Biochemist: The target is a helix-turn-helix domain-containing protein from Planctomycetota: MNAWKRWLMQNNADNKLLLNVREAAGLLGISRSFLYELTAKPDFPVPPIQIGAKIMFNKRKWLKWIEMDCPKTREKFEQLQKVGK

The starting nanobody, numbered sequentially along its chain, is: DVQLVESGGGLVQPGGSLRLSCAYSGSTYNILGMDWYRQAPGKERELVAGIEIDDTDPADSTNYADSVKGRFTISRDSAKNTVYLQMNSLKPEDTAVYYCNAPYVRNNRVGKYWGQGTQVTVSS

Structure prediction before any mutation:
């Protein structure tokens, strides 16, 4: 199943989707462990959202972050979004 | 709060094997997984292997650094609150202090609990 393509189509039609850890890490081609390491940094551009004992990520922000070549800090991400509109 | 205690380190010849243990205790409800890191003298700490701690997933999700794939195996025994790292075909470059680490979530932030480390020395 090409879940990536289906997931992208849903994002274009529904702007309320969240990513779980597996999905977020999968989009980067990295492990869950490495994703936890990245998101533990307080200035990571897309802050995690806690739901109970789990974390999720805003899908639109995650995809936008990737589109902008994964800037390393929240400040840089915000700067790039202003320049790109 | 979570306490992590590593054990099983030691001196071993190249090609040998060791099994590290990480016993965890305390308030573990918000633990996202368990990872092994290592740090050799003068180098940065690096991820070695990880395992998800999620009783709702019937298959444990594991991951490994490329340098240890096929040689190291991470596993857990939830009844004993212990995670293991089986290290086979050890090489001198595996010499390091090995740390158990537990990522957790609190107040929309990911944090990490760390053990104190156990020395592994691979020397001929």
């Amino acid at each position: 199943m090409n879940a990536w393509k289906r997931w992208l189509m849903q994002n274009n039609a529904d702007n309320k989707l969240l990513l779980n850890v597996r999905e977020a890490a999968g989009l980067l081609g990295i492990s869950r462990s490495f994703l936890y390491e990245l998101t533990a940094k307080p200035d990571f551009p897309v802050p995690p959202i806690q739901i109970g004992a789990k974390i999720m990520f805003n899908k639109r922000k995650w995809l936008k972050w990737i589109e902008m070549d994964c800037p390393k800090t929240r400040e840089k991400f915000e700067q790039l979004q202003k320049v790109g509109k | 709060d979570v306490q992590l205690v590593e054990s099983g380190g030691g001196l071993v010849q190249p090609g040998g094997s060791l099994r590290l243990s990480c016993a965890y205790s305390g308030s573990t409800y918000n633990i996202l997984g368990m990872d092994w890191y290592r740090q050799a003298p003068g180098k940065e700490r690096e991820l070695v292997a990880g395992i998800e701690i999620d009783d709702t997933d019937p298959a444990d999700s594991t991951n490994y650094a490329d340098s240890v794939k096929g040689r190291f195996t991470i596993s857990r025994d939830s009844a004993k609150n212990t995670v293991y790292l089986q290290m086979n075909s050890l090489k001198p470059e595996d010499t390091a202090v090995y740390y158990c680490n537990a990522p957790y979530v609190r107040n929309n932030r990911v944090g990490k609990y760390w053990g104190q480390g156990t020395q592994v020395t691979v020397s001929s």

Structural biologist: All structures and binding effects here come from computation, not measurement.

Biochemist: What happens with Y104G and N108G in CDR3?

Structural biologist: The pair is predicted to be strongly deleterious, leaving no reliable binding pose. In the starting design, binder Asn108 hydrogen-bonds to target Gln50, while Tyr104 has no steady contact. Two glycines may loosen the loop too much.

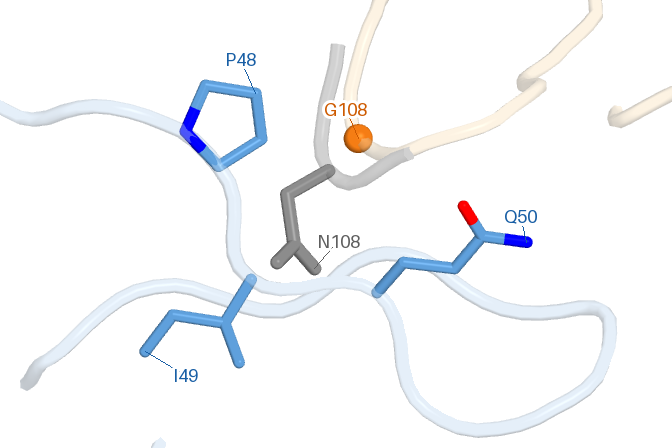
N108G beside target Pro48, Ile49 and Gln50, with the old side chain gray, the new orange and target residues blue. These views use one predicted model apiece and draw its polar contacts as dashes; only those that persist from model to model count as bonds in the text.

Biochemist: And L32F, G50S and V110A?

Structural biologist: This mutant is computed to be highly unfavorable. Binder Leu32 and Val110 normally rest against target Tyr36, and Gly50 grazes target Ser33. The size changes may spoil that fit, but no dependable pose shows how.

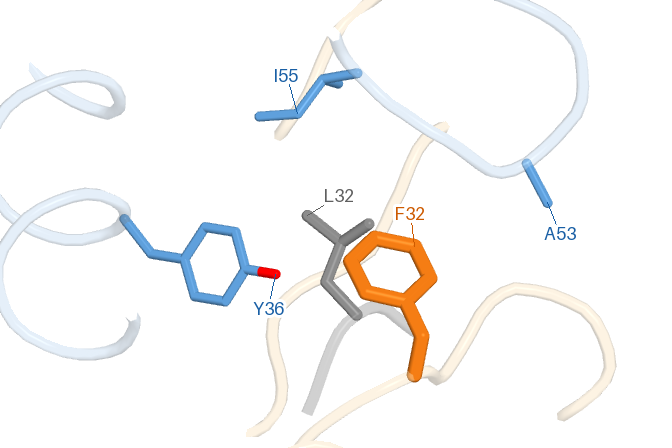
L32F overlaid on the baseline pose, near target Tyr36, Ala53 and Ile55.

Biochemist: What about G33A with G111T?

Structural biologist: They are predicted to be beneficial and become the baseline. The added methyl of Ala33 in CDR1 meets target Tyr36, which glycine did not. Binder Leu32 and Val110 also gain packing on target Ile55. Thr111 makes no steady contact, though it may help indirectly.

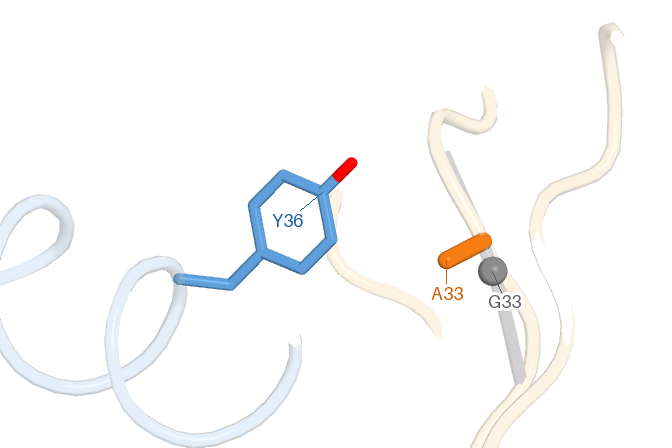
G33A beside target Tyr36.

Biochemist: How do N30T, E52D and I53A fare?

Structural biologist: The prediction is strongly deleterious, without a credible complex. In the baseline, Glu52 in CDR2 forms a salt bridge with target Arg32 and a hydrogen bond with target Tyr36. Binder Asn30 and Ile53 make little or no contact, but cannot be ruled out.

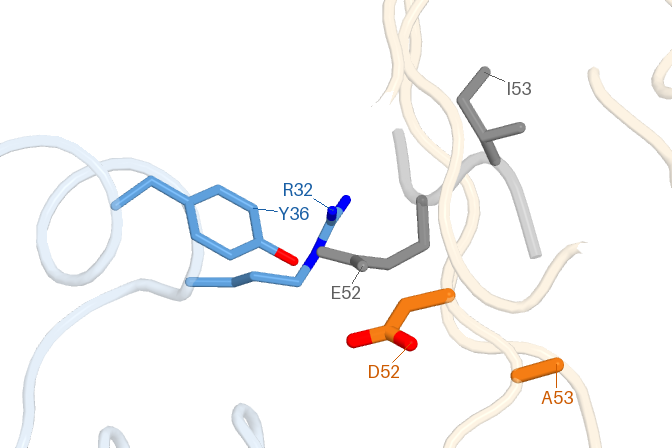
E52D and I53A, with target Arg32 and Tyr36.

Biochemist: What about T56S, N108K and V110I?

Structural biologist: They are computed to be very unfavorable, and the pose becomes uncertain. Binder Thr56 only brushes target Lys54, whereas Asn108 bonds to target Gln50 and Val110 contacts target Ala40 and Ile55. Disturbing those CDR3 contacts is one possible cause.

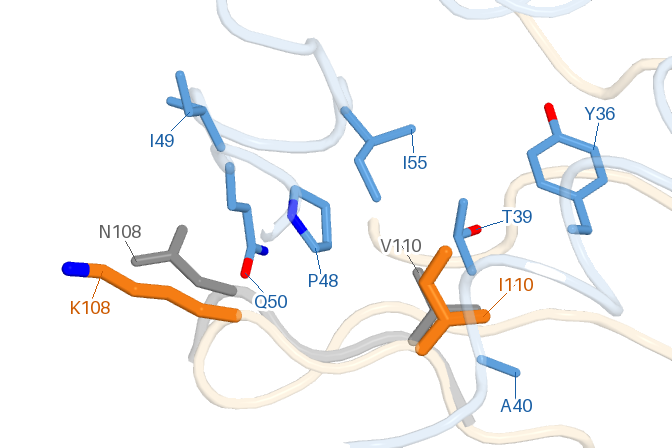
V110I and N108K near target Ala40, Gln50 and Ile55.

Biochemist: And just N30T with E52D?

Structural biologist: On this baseline, that is also predicted to be strongly deleterious, so I53A is not needed for the setback. Aspartate keeps the charge facing target Arg32 with a shorter reach, but without a reliable pose the cause stays open.

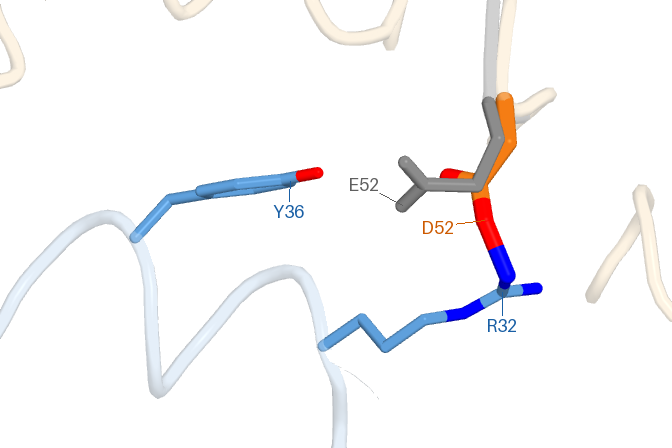
E52D beside target Arg32 and Tyr36.

Biochemist: What do E52W and K112E do?

Structural biologist: They are computed to be highly unfavorable, with no convincing pose. Tryptophan removes the charge paired with target Arg32. Binder Lys112 lies against target Ala40, and a glutamate there might repel nearby target Glu37.

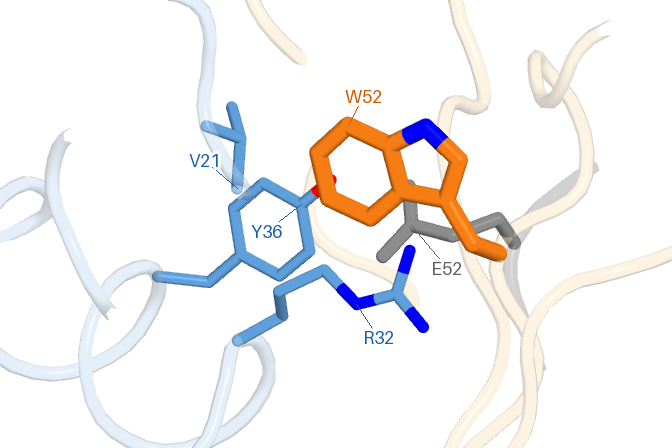
E52W overlaid on the baseline pose, near target Val21, Arg32 and Tyr36.

Biochemist: How about L32F with E52Y?

Structural biologist: This mutant is predicted to be severely deleterious and has no trustworthy pose. Phenylalanine may crowd the space binder Leu32 fills among target Tyr36, Lys54 and Ile55, and tyrosine cannot replace glutamate's salt bridge.

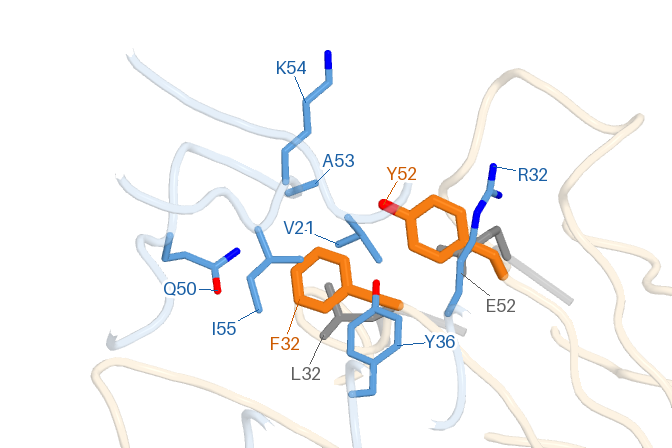
L32F and E52Y among target Arg32, Tyr36, Lys54 and Ile55.

Biochemist: Next, D35H, D54N and V105Q?

Structural biologist: The combination is computed to be unfavorable. Binder His35 retains the hydrogen bond to target Ser33, and Gln105 keeps valine's packing while bonding to the target backbone at Gly52 and Ala53. However, binder Asn54 and Glu52 lack the baseline's salt bridges to target Lys54 and Arg32, respectively, which may outweigh those gains.

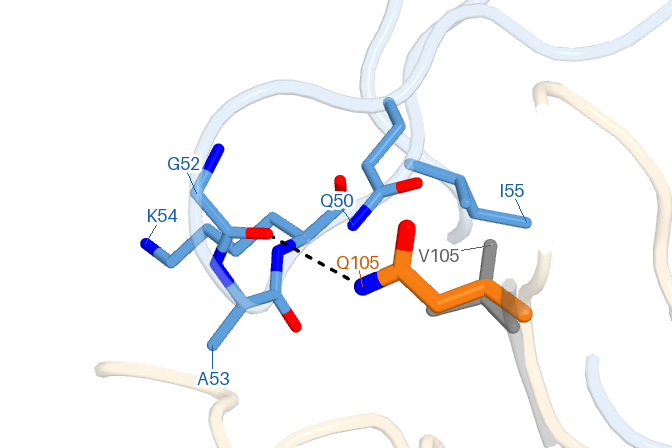
V105Q near target Gln50, Gly52, Ala53 and Ile55.

Biochemist: What of E52M, D54K and R106Y?

Structural biologist: A strongly deleterious effect is predicted, with no dependable pose. Two CDR2 acids disappear, and the new lysine could repel target Lys54, previously a salt-bridge partner. Binder Arg106 has only marginal contact with target Gln50 to lose.

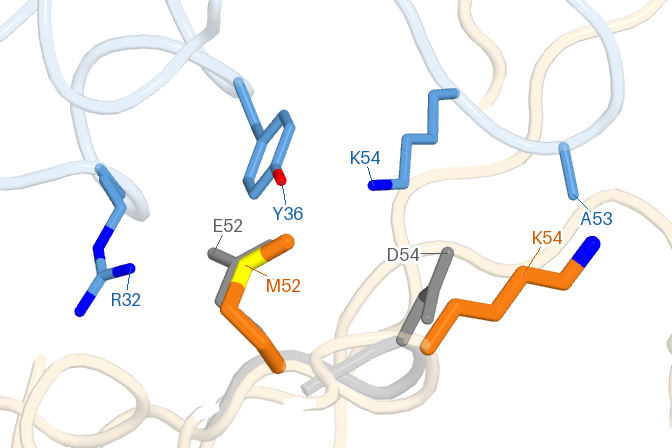
E52M and D54K overlaid on the baseline pose, near target Arg32 and Lys54.

Biochemist: And Y29D with V110I?

Structural biologist: That pair is computed to be unfavorable. Binder Ile110 extends its packing to target Thr39 and Pro48, but Asp29 hardly reaches target Ala53, where tyrosine packed. Binder Arg109 also approaches the like-charged target Arg74. Either drawback might offset the extra packing.

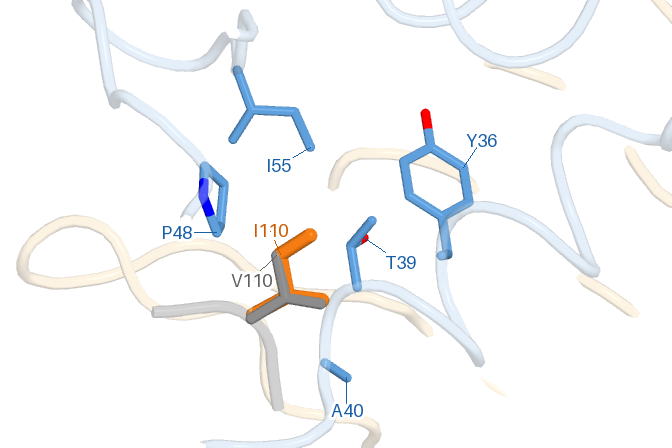
V110I among target Thr39, Ala40, Pro48 and Ile55.

Biochemist: What happens with T28S and K112L?

Structural biologist: This mutant is predicted to be beneficial and is carried forward. Where lysine packed only on target Ala40, Leu112 also covers target Tyr36 and Glu37, suggesting that this helix face suits a nonpolar partner. Binder Tyr37 gains a hydrogen bond to target Glu37. Ser28 stays out of steady contact, and its share is unknown.

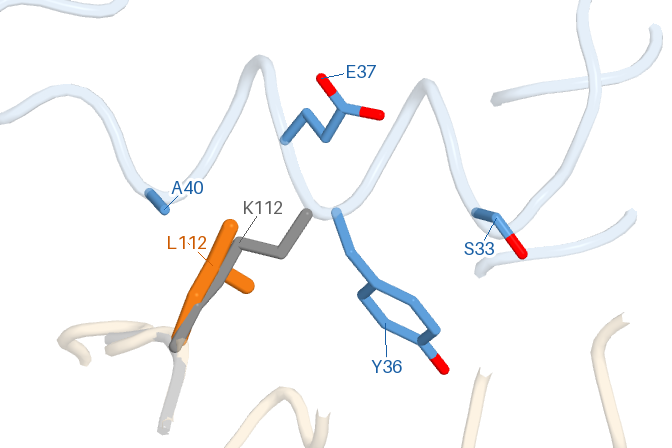
K112L beside target Tyr36, Glu37 and Ala40.

Biochemist: How do Y29W, I51H and P103M do?

Structural biologist: They are computed to be very unfavorable, and no reliable pose emerges. Baseline Tyr29 contacts target Gly52 and Ala53, and Pro103 sits against target Tyr36, so bulkier replacements may not fit. Binder Ile51 lacks steady target contact, but histidine could disturb the nanobody's own packing.

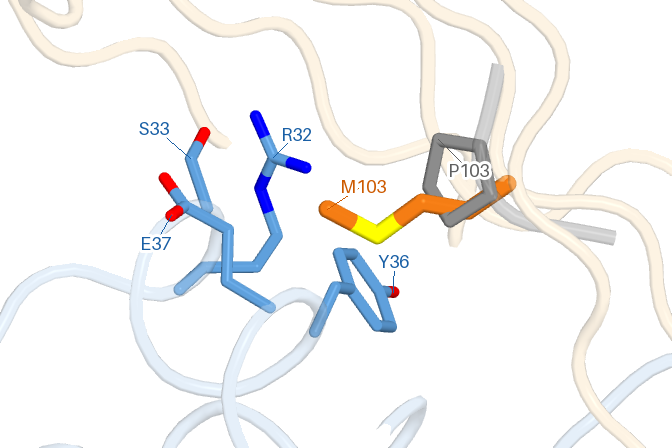
P103M overlaid on the baseline pose, near target Ser33, Tyr36 and Glu37.

Biochemist: What about N30T, E52D and D55S?

Structural biologist: Together they are predicted to be beneficial, giving a new baseline. Binder Thr30 packs on target Ala53 as Tyr29 lets go. Binder Asp52 keeps the salt bridge to target Arg32, though not the bond to target Tyr36, and binder Ile51 adds a backbone hydrogen bond to that arginine. Ser55 makes no steady contact. Since N30T with E52D fared badly earlier, the reversal presumably depends on D55S, the inherited T28S and K112L, or both.

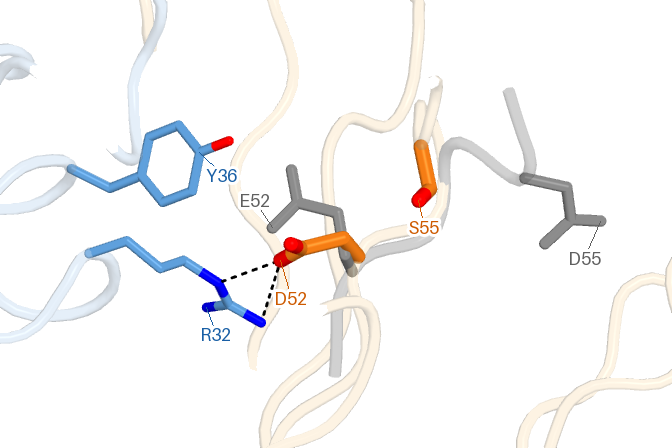
E52D and D55S, with target Arg32 and Tyr36.

Biochemist: And T30S with P103A?

Structural biologist: The computed effect is unfavorable. Lacking threonine's methyl, binder Ser30 loses contact with target Ala53. Binder Ala103 still meets target Tyr36, but giving up proline might relax CDR3.

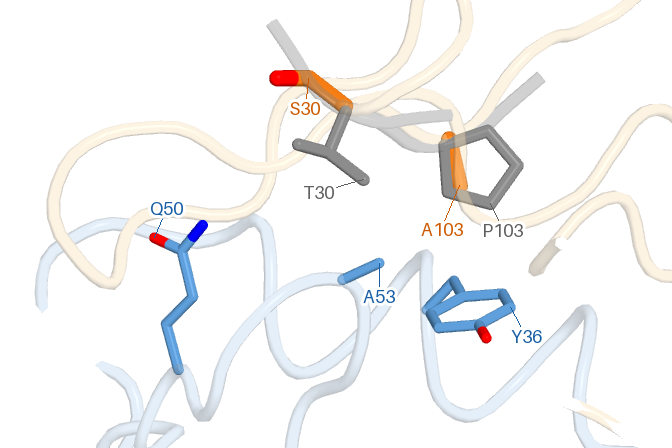
P103A and T30S near target Tyr36, Gln50 and Ala53.

Biochemist: What do D54I and N108G do?

Structural biologist: They are predicted to be deleterious. Binder Ile54 adds packing on target Ala53, but Gly108 keeps only the backbone hydrogen bond to target Gln50, losing asparagine's side-chain bond. Binder Leu32 and Val110 also lose contact with target Lys54 and Ile55, respectively, suggesting a looser fit.

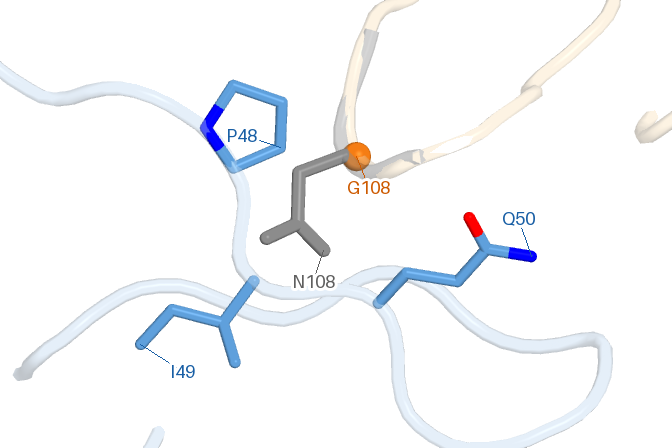
N108G beside target Pro48, Ile49 and Gln50.

Biochemist: How about G50E, D54H and N108Q?

Structural biologist: This mutant is computed to be strongly unfavorable. Binder Gln108 preserves the bonds to target Gln50, His54 packs on target Ala53 instead of Lys54, and Glu50 gains bonds to target Arg32 and Ser33. Yet binder Asp35 and Ile51 both lose their hold on that arginine. Glu50 may compete with them, though the contacts hardly explain so large a drop.

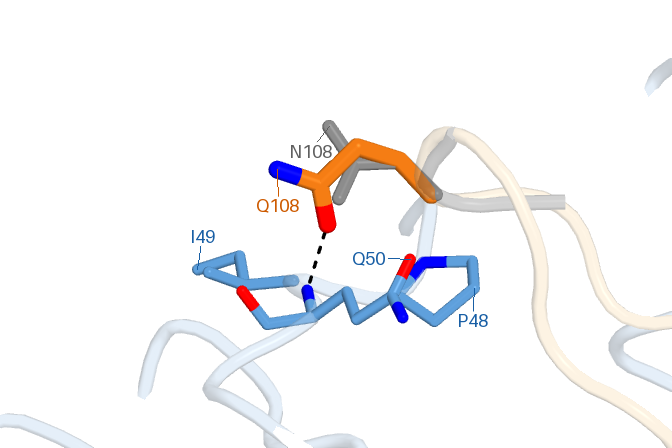
N108Q beside target Pro48, Ile49 and Gln50.

Biochemist: Which design is best overall?

Structural biologist: The baseline carrying T28S, N30T, G33A, E52D, D55S, G111T and K112L, which is predicted to be far more favorable than the start, with a confidently modelled interface.

Its sequence is: DVQLVESGGGLVQPGGSLRLSCAYSGSSYTILAMDWYRQAPGKERELVAGIDIDSTDPADSTNYADSVKGRFTISRDSAKNTVYLQMNSLKPEDTAVYYCNAPYVRNNRVTLYWGQGTQVTVSS

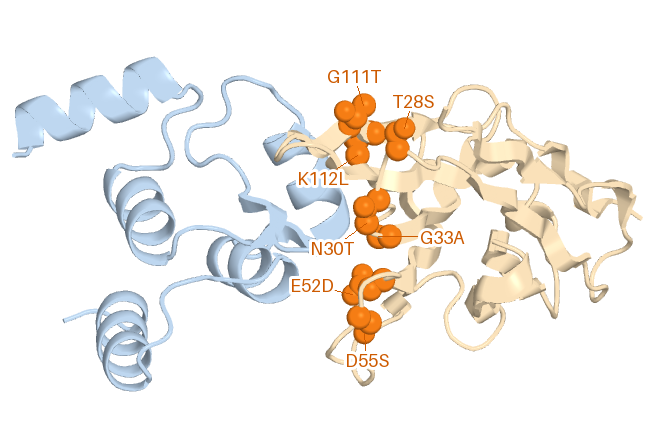
The final complex, with the target pale blue, the binder pale orange and changed side chains as orange spheres.

Biochemist: So what does this target want from a binder?

Structural biologist: The predictions favor modestly sized nonpolar side chains around target Tyr36, Ala40 and Ile55, supplied by binder Leu32, Pro103, Val105, Val110 and Leu112, with Thr30 against target Ala53. They favor acids facing the target's arginines: binder Asp35 and Asp52 for Arg32, and Asp60 for Arg22. In CDR3, the backbones of Asn107 and Asn108 bond to target Gln50, aided by the Asn108 side chain.

Mutants with phenylalanine at binder position 32, an uncharged residue at 52, or any tested replacement of Asp54 or Asn108 all fare worse in the predictions, so avoid those. Each comes with other replacements, however, so these lessons are inferences, and extra contacts alone do not guarantee better predicted binding.